Substitutions in a Helical Minibinder Directed at a PadR Family Protein

A lone tryptophan stands out from a site otherwise rich in alanine and serine and bordered by arginines. It belongs to the target, a transcription regulator PadR N-terminal domain-containing protein from Lichenibacterium.

Target sequence, possibly a single domain: MISSGDLSILRWLVRRESASASAIGAACAMSPGEVRSRLAAMENQRAIASRLDKSVTPPRRVYLLTAEGRRSVGFDAVSLRNG

Starting minibinder, 68 residues long: SQADRDFREQKPQLVQVILEELPTEEGARRLVARNLEAWRPHLTPEQVEEFHRVTEEAVQIVAAQEAA

Computed backbone of the complex, before any changes:
């Protein structure tokens, strides 16, 4: 089961290889605290993963969809009951 | 402060989203308003003024692109 806020994040990430928490918060109109809380929970649930983006200074954590996260977005569109 | 750091990081990302994803001035203003509503409890008055200044510049670029 995915909240509407979490679904917004997942749908934003569908079109991107990865994104920082700040980019996600901006796109989804979430406060920094809210976006951090949601990302932590979704990572714990394995819908997203994170890695350190060392191409910037200072290095920045970026988030990306897992296979499970991609399925969650797809199942919402098909209206299956997953719980 | 953490709020100050968060604001400095998310502000340029909002500008990028506005410029890259939003085709109309109205859409850009709506996203700006929703971000401000979400962020305002965590911002100082000075940061709110800076938010308005920076986002208005981005919105005006979108408005010019829309008119072209």
């Amino acid at each position: 089961m995915i909240s509407s806020g979490d679904l917004s994040i997942l749908r934003w990430l569908v079109r991107r290889e990865s994104a920082s928490a700040s980019a996600i918060g901006a796109a989804c109109a979430m406060s920094p605290g809210e976006v951090r809380s949601r990302l932590a929970a979704m990572e714990n649930q394995r819908a997203i993963a994170s890695r350190l983006d060392k191409s910037v200074t200072p290095p920045r954590r970026v988030y990306l969809l897992t296979a499970e996260g991609r399925r969650s977005v797809g199942f919402d569109a098909v209206s299956l009951r997953n719980g | 402060s953490q709020a100050d750091r968060d604001f400095r990081e998310q502000k340029p990302q909002l500008v990028q989203v506005i410029l890259e994803e939003l085709p109309t001035e109205e859409g850009a203003r709506r996203l700006v308003a929703r971000n401000l509503e979400a962020w305002r409890p965590h911002l100082t008055p000075e940061q709110v003024e800076e938010f308005h200044r920076v986002t208005e510049e981005a919105v005006q670029i979108v408005a010019a692109q829309e008119a072209a």

All structures were modelled, so every effect on binding described here is a prediction rather than a measurement.

The binder's first helix ran from target P32 and R36, across the small residues between S22 and A27, to target W12 and R16. Its second helix met target A26 and the loop residues A29 and M30. Each trial made substitutions in the working design, meaning the best binder up to that point.

1. Q10H+V17M+A38F altered both helices. Binder Q10 had rested on target S22, G25 and A26 and hydrogen-bonded to the M30 backbone, while V17 had touched target W12 and A27, and A38 target M30. The variant was a poorer predicted binder and was set aside. It could not be placed reliably on the target, and no single substitution could be blamed.

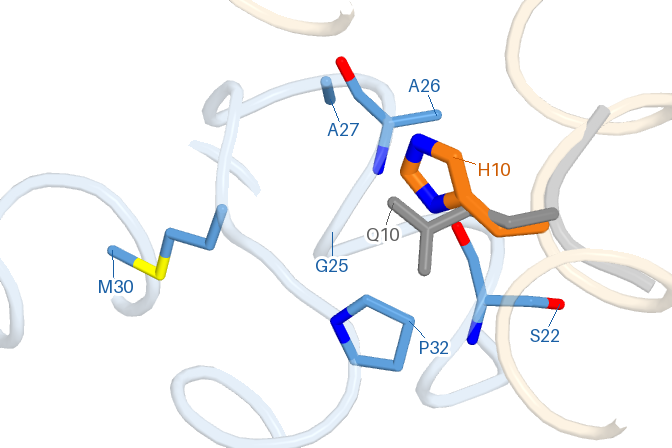
Q10H, overlaid on the earlier pose near target S22, G25, A26 and M30, with the old side chain gray, the new one orange and target residues blue. Throughout, dashed lines are the polar contacts of just the one model drawn; some don't hold up in repeat predictions, and the text doesn't count them.

2. In Q13D+E21T+A38I, binder Q13 had lain against target S22 and A23, E21 had touched target W12 and paired with R16, and A38 had met target M30. The combination came out ahead in the prediction and became the working design. D13 kept the glutamine's contacts, adding a hydrogen bond to target S22 and a salt bridge with R60, and I38 spread across target A29, M30 and S31. These gains may have outweighed the losses: T21 only grazed target R16, and binder Q10 gave up its bond to target M30. The individual contributions could not be separated.

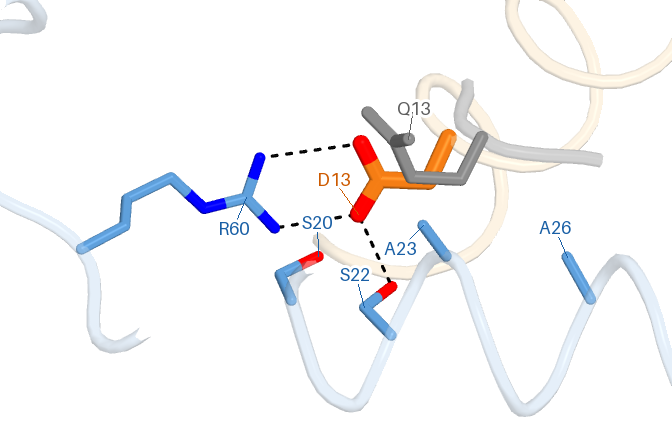
Q13D beside target S22, A23 and R60.

3. N35Y replaced an asparagine that hydrogen-bonded to the backbone of target A26. It was computed to be strongly unfavorable. No dependable pose emerged, but a tyrosine ring was plausibly too large for a position so near the target's main chain.

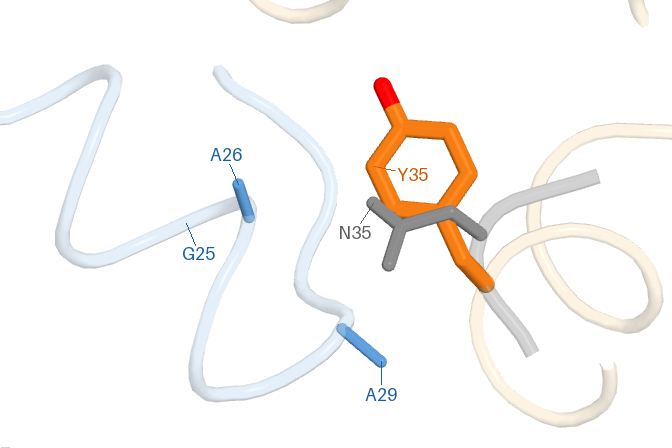
N35Y near target G25, A26 and A29.

4. R34I+I38L changed two loop-facing residues, R34 having touched target A29, and I38 target A29, M30 and S31. The pair was expected to hurt binding considerably. I34 still met target A29, and binder D13 gained a hydrogen bond to target S20, but L38 no longer reached target S31. Leucine's different branching may have suited the loop less well, although removal of the arginine could also have mattered.

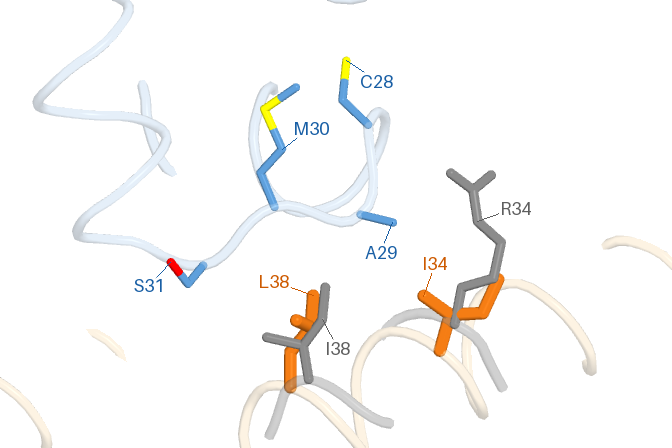
R34I+I38L by target A29, M30 and S31.

5. D13M removed the aspartate that touched target A23, hydrogen-bonded to S22 and paired with R60. The variant came out behind in the prediction. M13 lay against target S22 and A23 without either polar interaction, and new contacts from binder E9, Q10 and T21 did not compensate. A long side chain perhaps fitted poorly here.

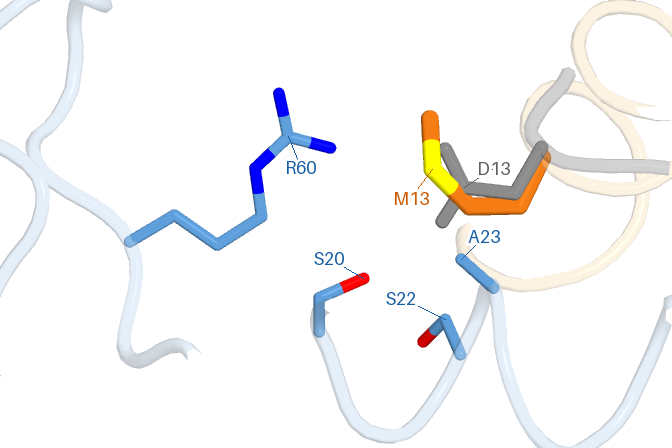
D13M with target S20, S22, A23 and R60.

6. D13A cut the same aspartate, the partner of target S22, A23 and R60, back to a methyl group. This was predicted to be neutral, and D13 was retained. A13 touched only target S22, while binder T21 picked up target W12. The salt bridge thus appeared dispensable, suggesting that methionine's penalty had owed more to bulk than to lost charge.

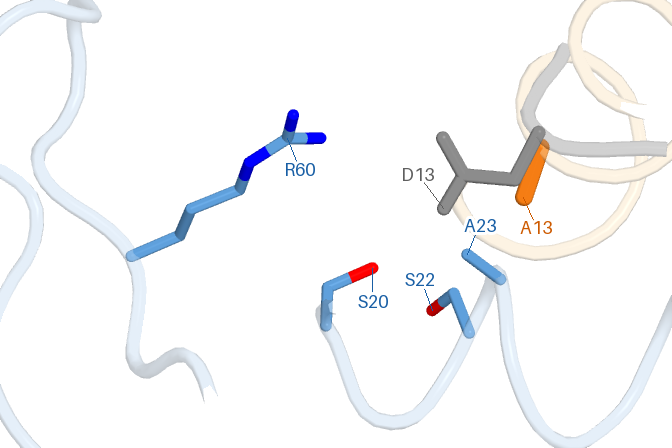
D13A facing target S22, A23 and R60.

7. E9V+D13H replaced binder E9, whose backbone hydrogen-bonded to target S22, along with the aspartate paired with target R60. The result was a much poorer predicted binder, with no trustworthy pose. Histidine may have crowded the surface around target S22, though the valine's part remained unknown.

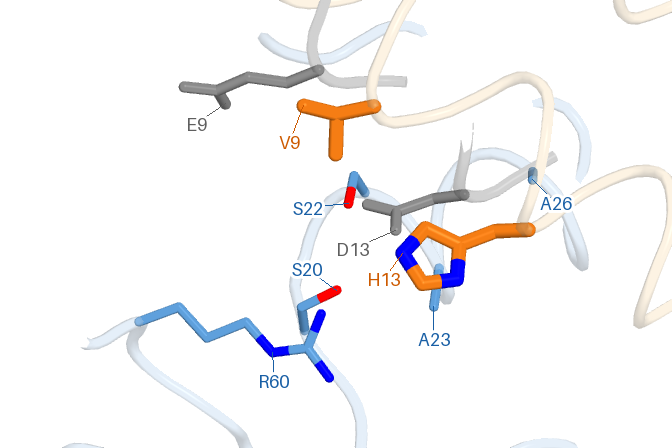
E9V+D13H near target S22, A23 and R60.

8. V17M, now alone, lengthened the side chain lying against target W12 and A27. It was predicted to be highly deleterious. The bound arrangement was uncertain, but one reading is that this spot preferred a compact, β-branched residue to a long, flexible one.

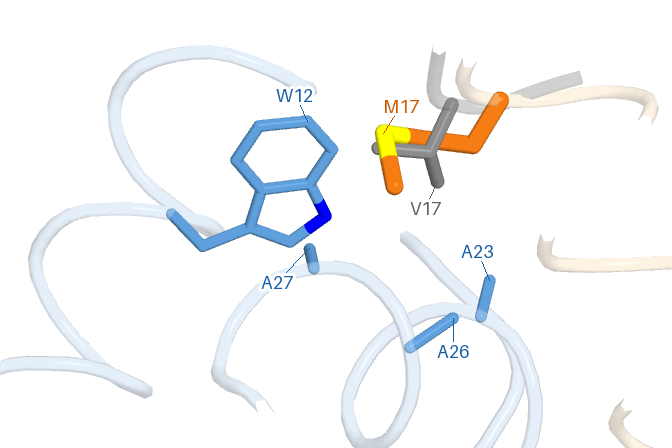
V17M beside target W12, A23, A26 and A27.

9. Q10M exchanged a glutamine that touched target A26 and hydrogen-bonded through its own backbone to target S22. The substitution was computed to be favorable and entered the working design. M10 merely brushed target S22, so the contacts did not explain the gain. Methionine's good helix propensity may have contributed.

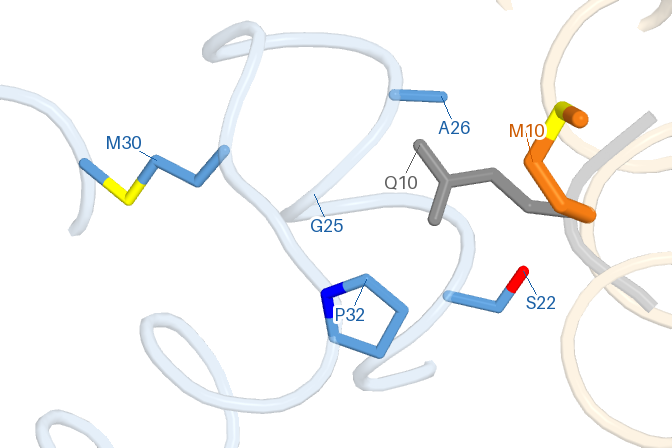
Q10M near target S22, G25, A26 and M30.

10. D6Y+N35H altered two polar contacts: binder D6 had touched target P32 and formed a salt bridge with R36, and binder N35 had bonded to the backbone of target A26. The variant fell far behind in the prediction. H35 kept the hydrogen bond and added packing against target A26 and A29, and binder M10 gained target G25 and A26. Y6, however, retained only target P32. The lost salt bridge was a plausible cause, though a cost from histidine could not be excluded.

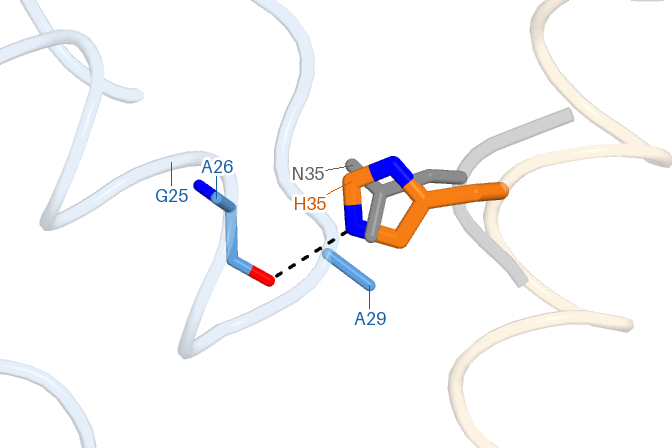
N35H with target G25, A26 and A29.

11. V59I enlarged a residue of the third helix that had no consistent contact with the target. Predicted binding was essentially unchanged, and valine was kept. I59 likewise made no lasting contact, which probably explained the indifference.

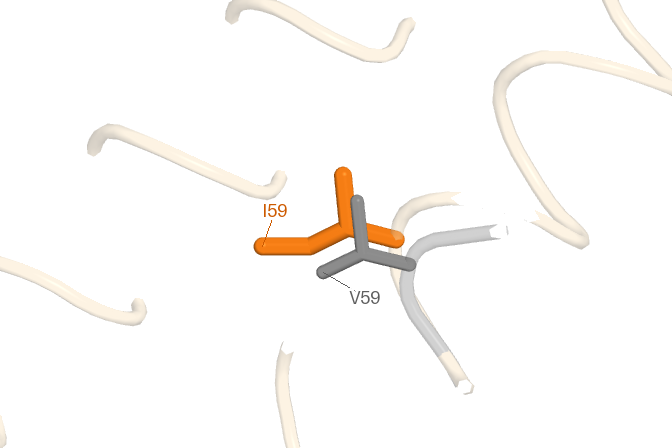
V59I, with no target residue close enough to be drawn.

12. V17W+R34F+I38L replaced the binder residues resting, respectively, on target W12 and A27, on A29, and on the stretch from A29 to S31. Together they were expected to hurt binding severely. The complex could not be modelled with confidence. Two added aromatic side chains may have been too bulky, but their effects were confounded with the leucine's.

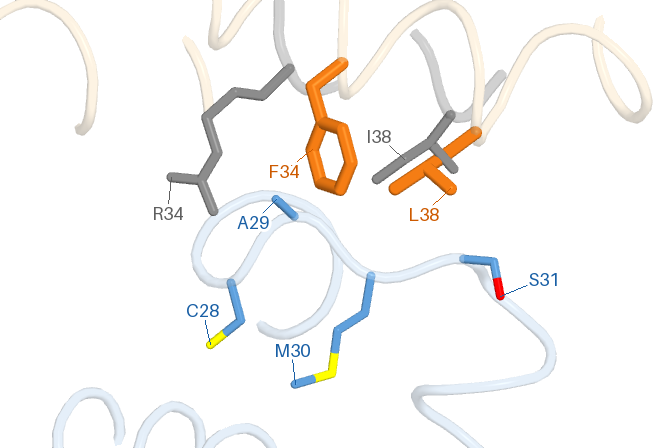
R34F+I38L near target A29, M30 and S31.

13. D13Y replaced the aspartate, which in the working design hydrogen-bonded to target S20 and S22, touched A23 and paired with R60. The change was computed to be markedly unfavorable. Y13 leaned on target S22, A23 and R60 without those polar bonds, and binder E9 lost its backbone bond to target S22. Since alanine had been tolerated, the ring's size was the likelier problem.

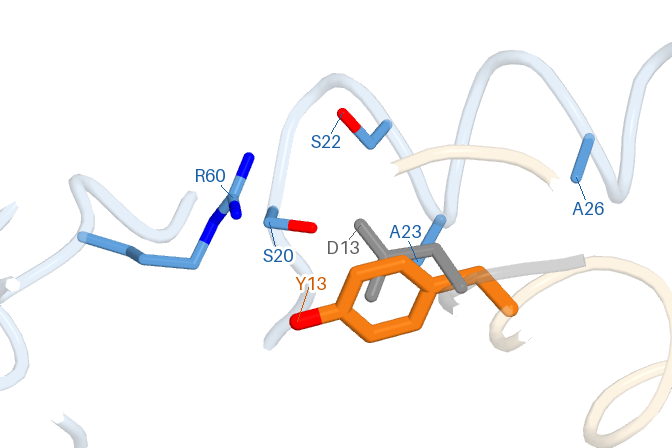
D13Y among target S20, S22, A23 and R60.

14. L31F enlarged a leucine of the second helix that only skimmed target A26 and A27. It gave a far poorer predicted binder. F31 made fuller contact with both alanines, and binder N35 also settled against target A26, so the contacts offered no clear explanation. The ring may have strained the packing between the binder's own helices.

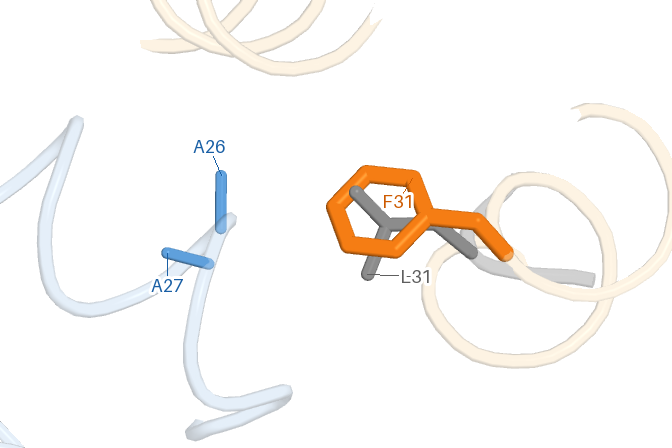
L31F next to target A26 and A27.

15. D6H+D13N removed the aspartates paired with target R36 and R60, respectively. The prediction was strongly deleterious. H6 scarcely reached target P32, N13 touched target S22 and A23 without polar bonds, and binder E9 lost its backbone bond to target S22. Both salt bridges were gone, and the neutral result for D13A hinted that the one at position 6 mattered more.

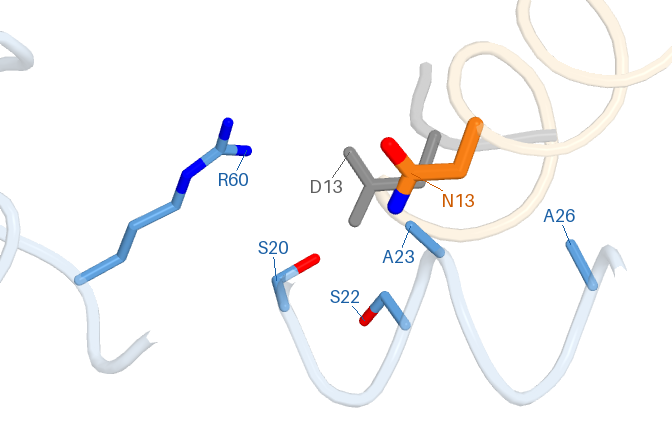
D13N by target S20, S22, A23 and R60.

16. V17I+Q65R changed the valine against target W12 and A27, together with a third-helix glutamine that had no regular target contact. The pair was predicted to be beneficial, and both were carried forward. I17 kept the valine's partners and added target A23 and A26, whereas R65 made no persistent contact. Isoleucine probably filled more space while preserving β-branching, although it was not tested alone.

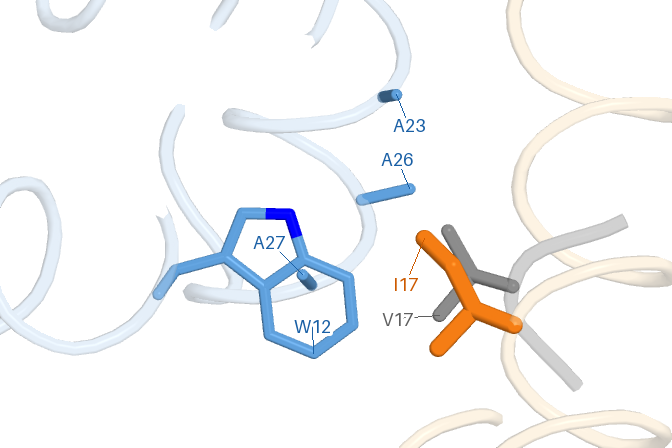
V17I with target W12, A23, A26 and A27.

17. In E20D+L31M+I38L, binder E20 had formed a salt bridge with target R16, L31 had grazed target A26 and A27, and I38 had covered target A29 to S31. This variant came out far behind in the prediction. D20 lost the bridge, presumably for lack of reach, while M31 remained marginal. L38 again missed target S31, and binder T21 lost target W12. Any of these changes could have contributed.

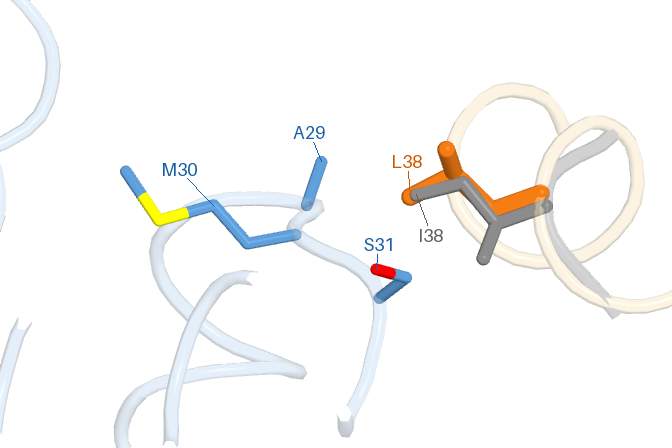
I38L beside target A29, M30 and S31.

18. E9P placed proline where the binder's backbone hydrogen-bonded to target S22. The predicted effect was neutral, and E9 stayed. P9 preserved the bond and also packed against that serine. Proline often disturbs helices, but a contact made through the main chain apparently did not need the glutamate side chain.

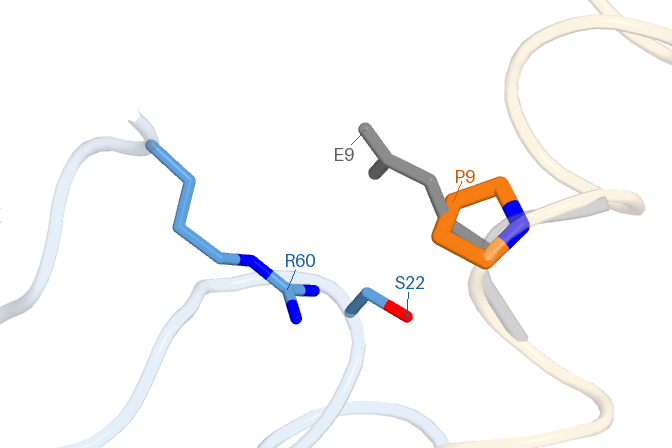
E9P near target S22 and R60.

19. D6K+I17W replaced the aspartate meeting target P32 and R36 and the isoleucine spanning target W12, A23, A26 and A27. The combination was computed to be very unfavorable. K6 still touched target P32 but brought a positive charge close to R36. W17 contacted only target W12 and A27, and binder T21 lost target W12. Charge repulsion and poor fit were both credible causes.

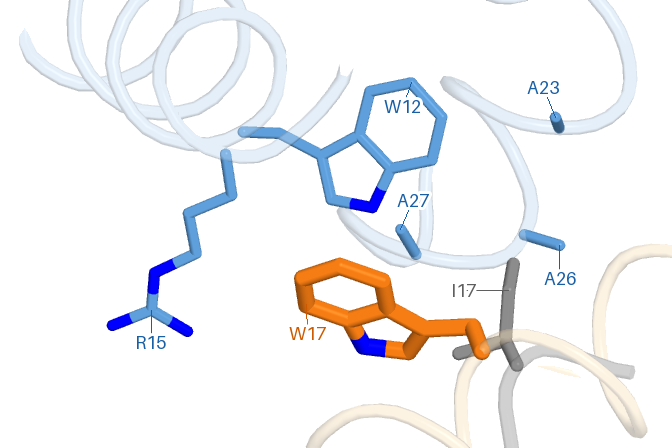
I17W among target W12, R15, A23, A26 and A27.

The best design overall was that of trial 16, carrying Q10M+Q13D+V17I+E21T+A38I+Q65R. It was a far better predicted binder than the starting design, and its interface was modelled with confidence.

Final sequence: SQADRDFREMKPDLVQIILETLPTEEGARRLVARNLEIWRPHLTPEQVEEFHRVTEEAVQIVAAREAA

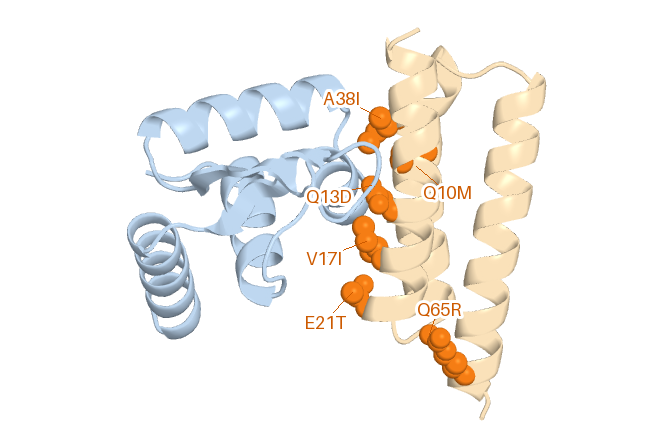
The final complex, with the target pale blue, the binder pale orange and the side chains that differ from the start as orange spheres.

Against this target, the predictions favored medium-sized, β-branched hydrophobic residues at two binder positions: I17 against target W12 and the neighboring alanines, and I38 along the target loop from A29 to S31. Both arrived with other substitutions, so their credit is inferred. Binder L14 on target A26, T21 on target W12, R34 on target A29 and W39 on target P32 completed the packing. Methionine was preferred to glutamine at position 10, for unclear reasons.

Around this center, the favored design set acids opposite the arginines, with binder D6, D13 and E20 facing target R36, R60 and R16, respectively. At position 13, small size seemed more important than charge. Binder N35 bonded to the backbone of target A26, and the binder's backbone at positions 9 and 10 bonded to target S22.

Single substitutions argued against methionine or tyrosine at binder position 13, methionine at 17, phenylalanine at 31 and tyrosine at 35. On the weaker evidence of combinations, the predictions also discouraged tryptophan at 17, leucine at 38, a shorter acid at 20 and loss of the negative charge at 6.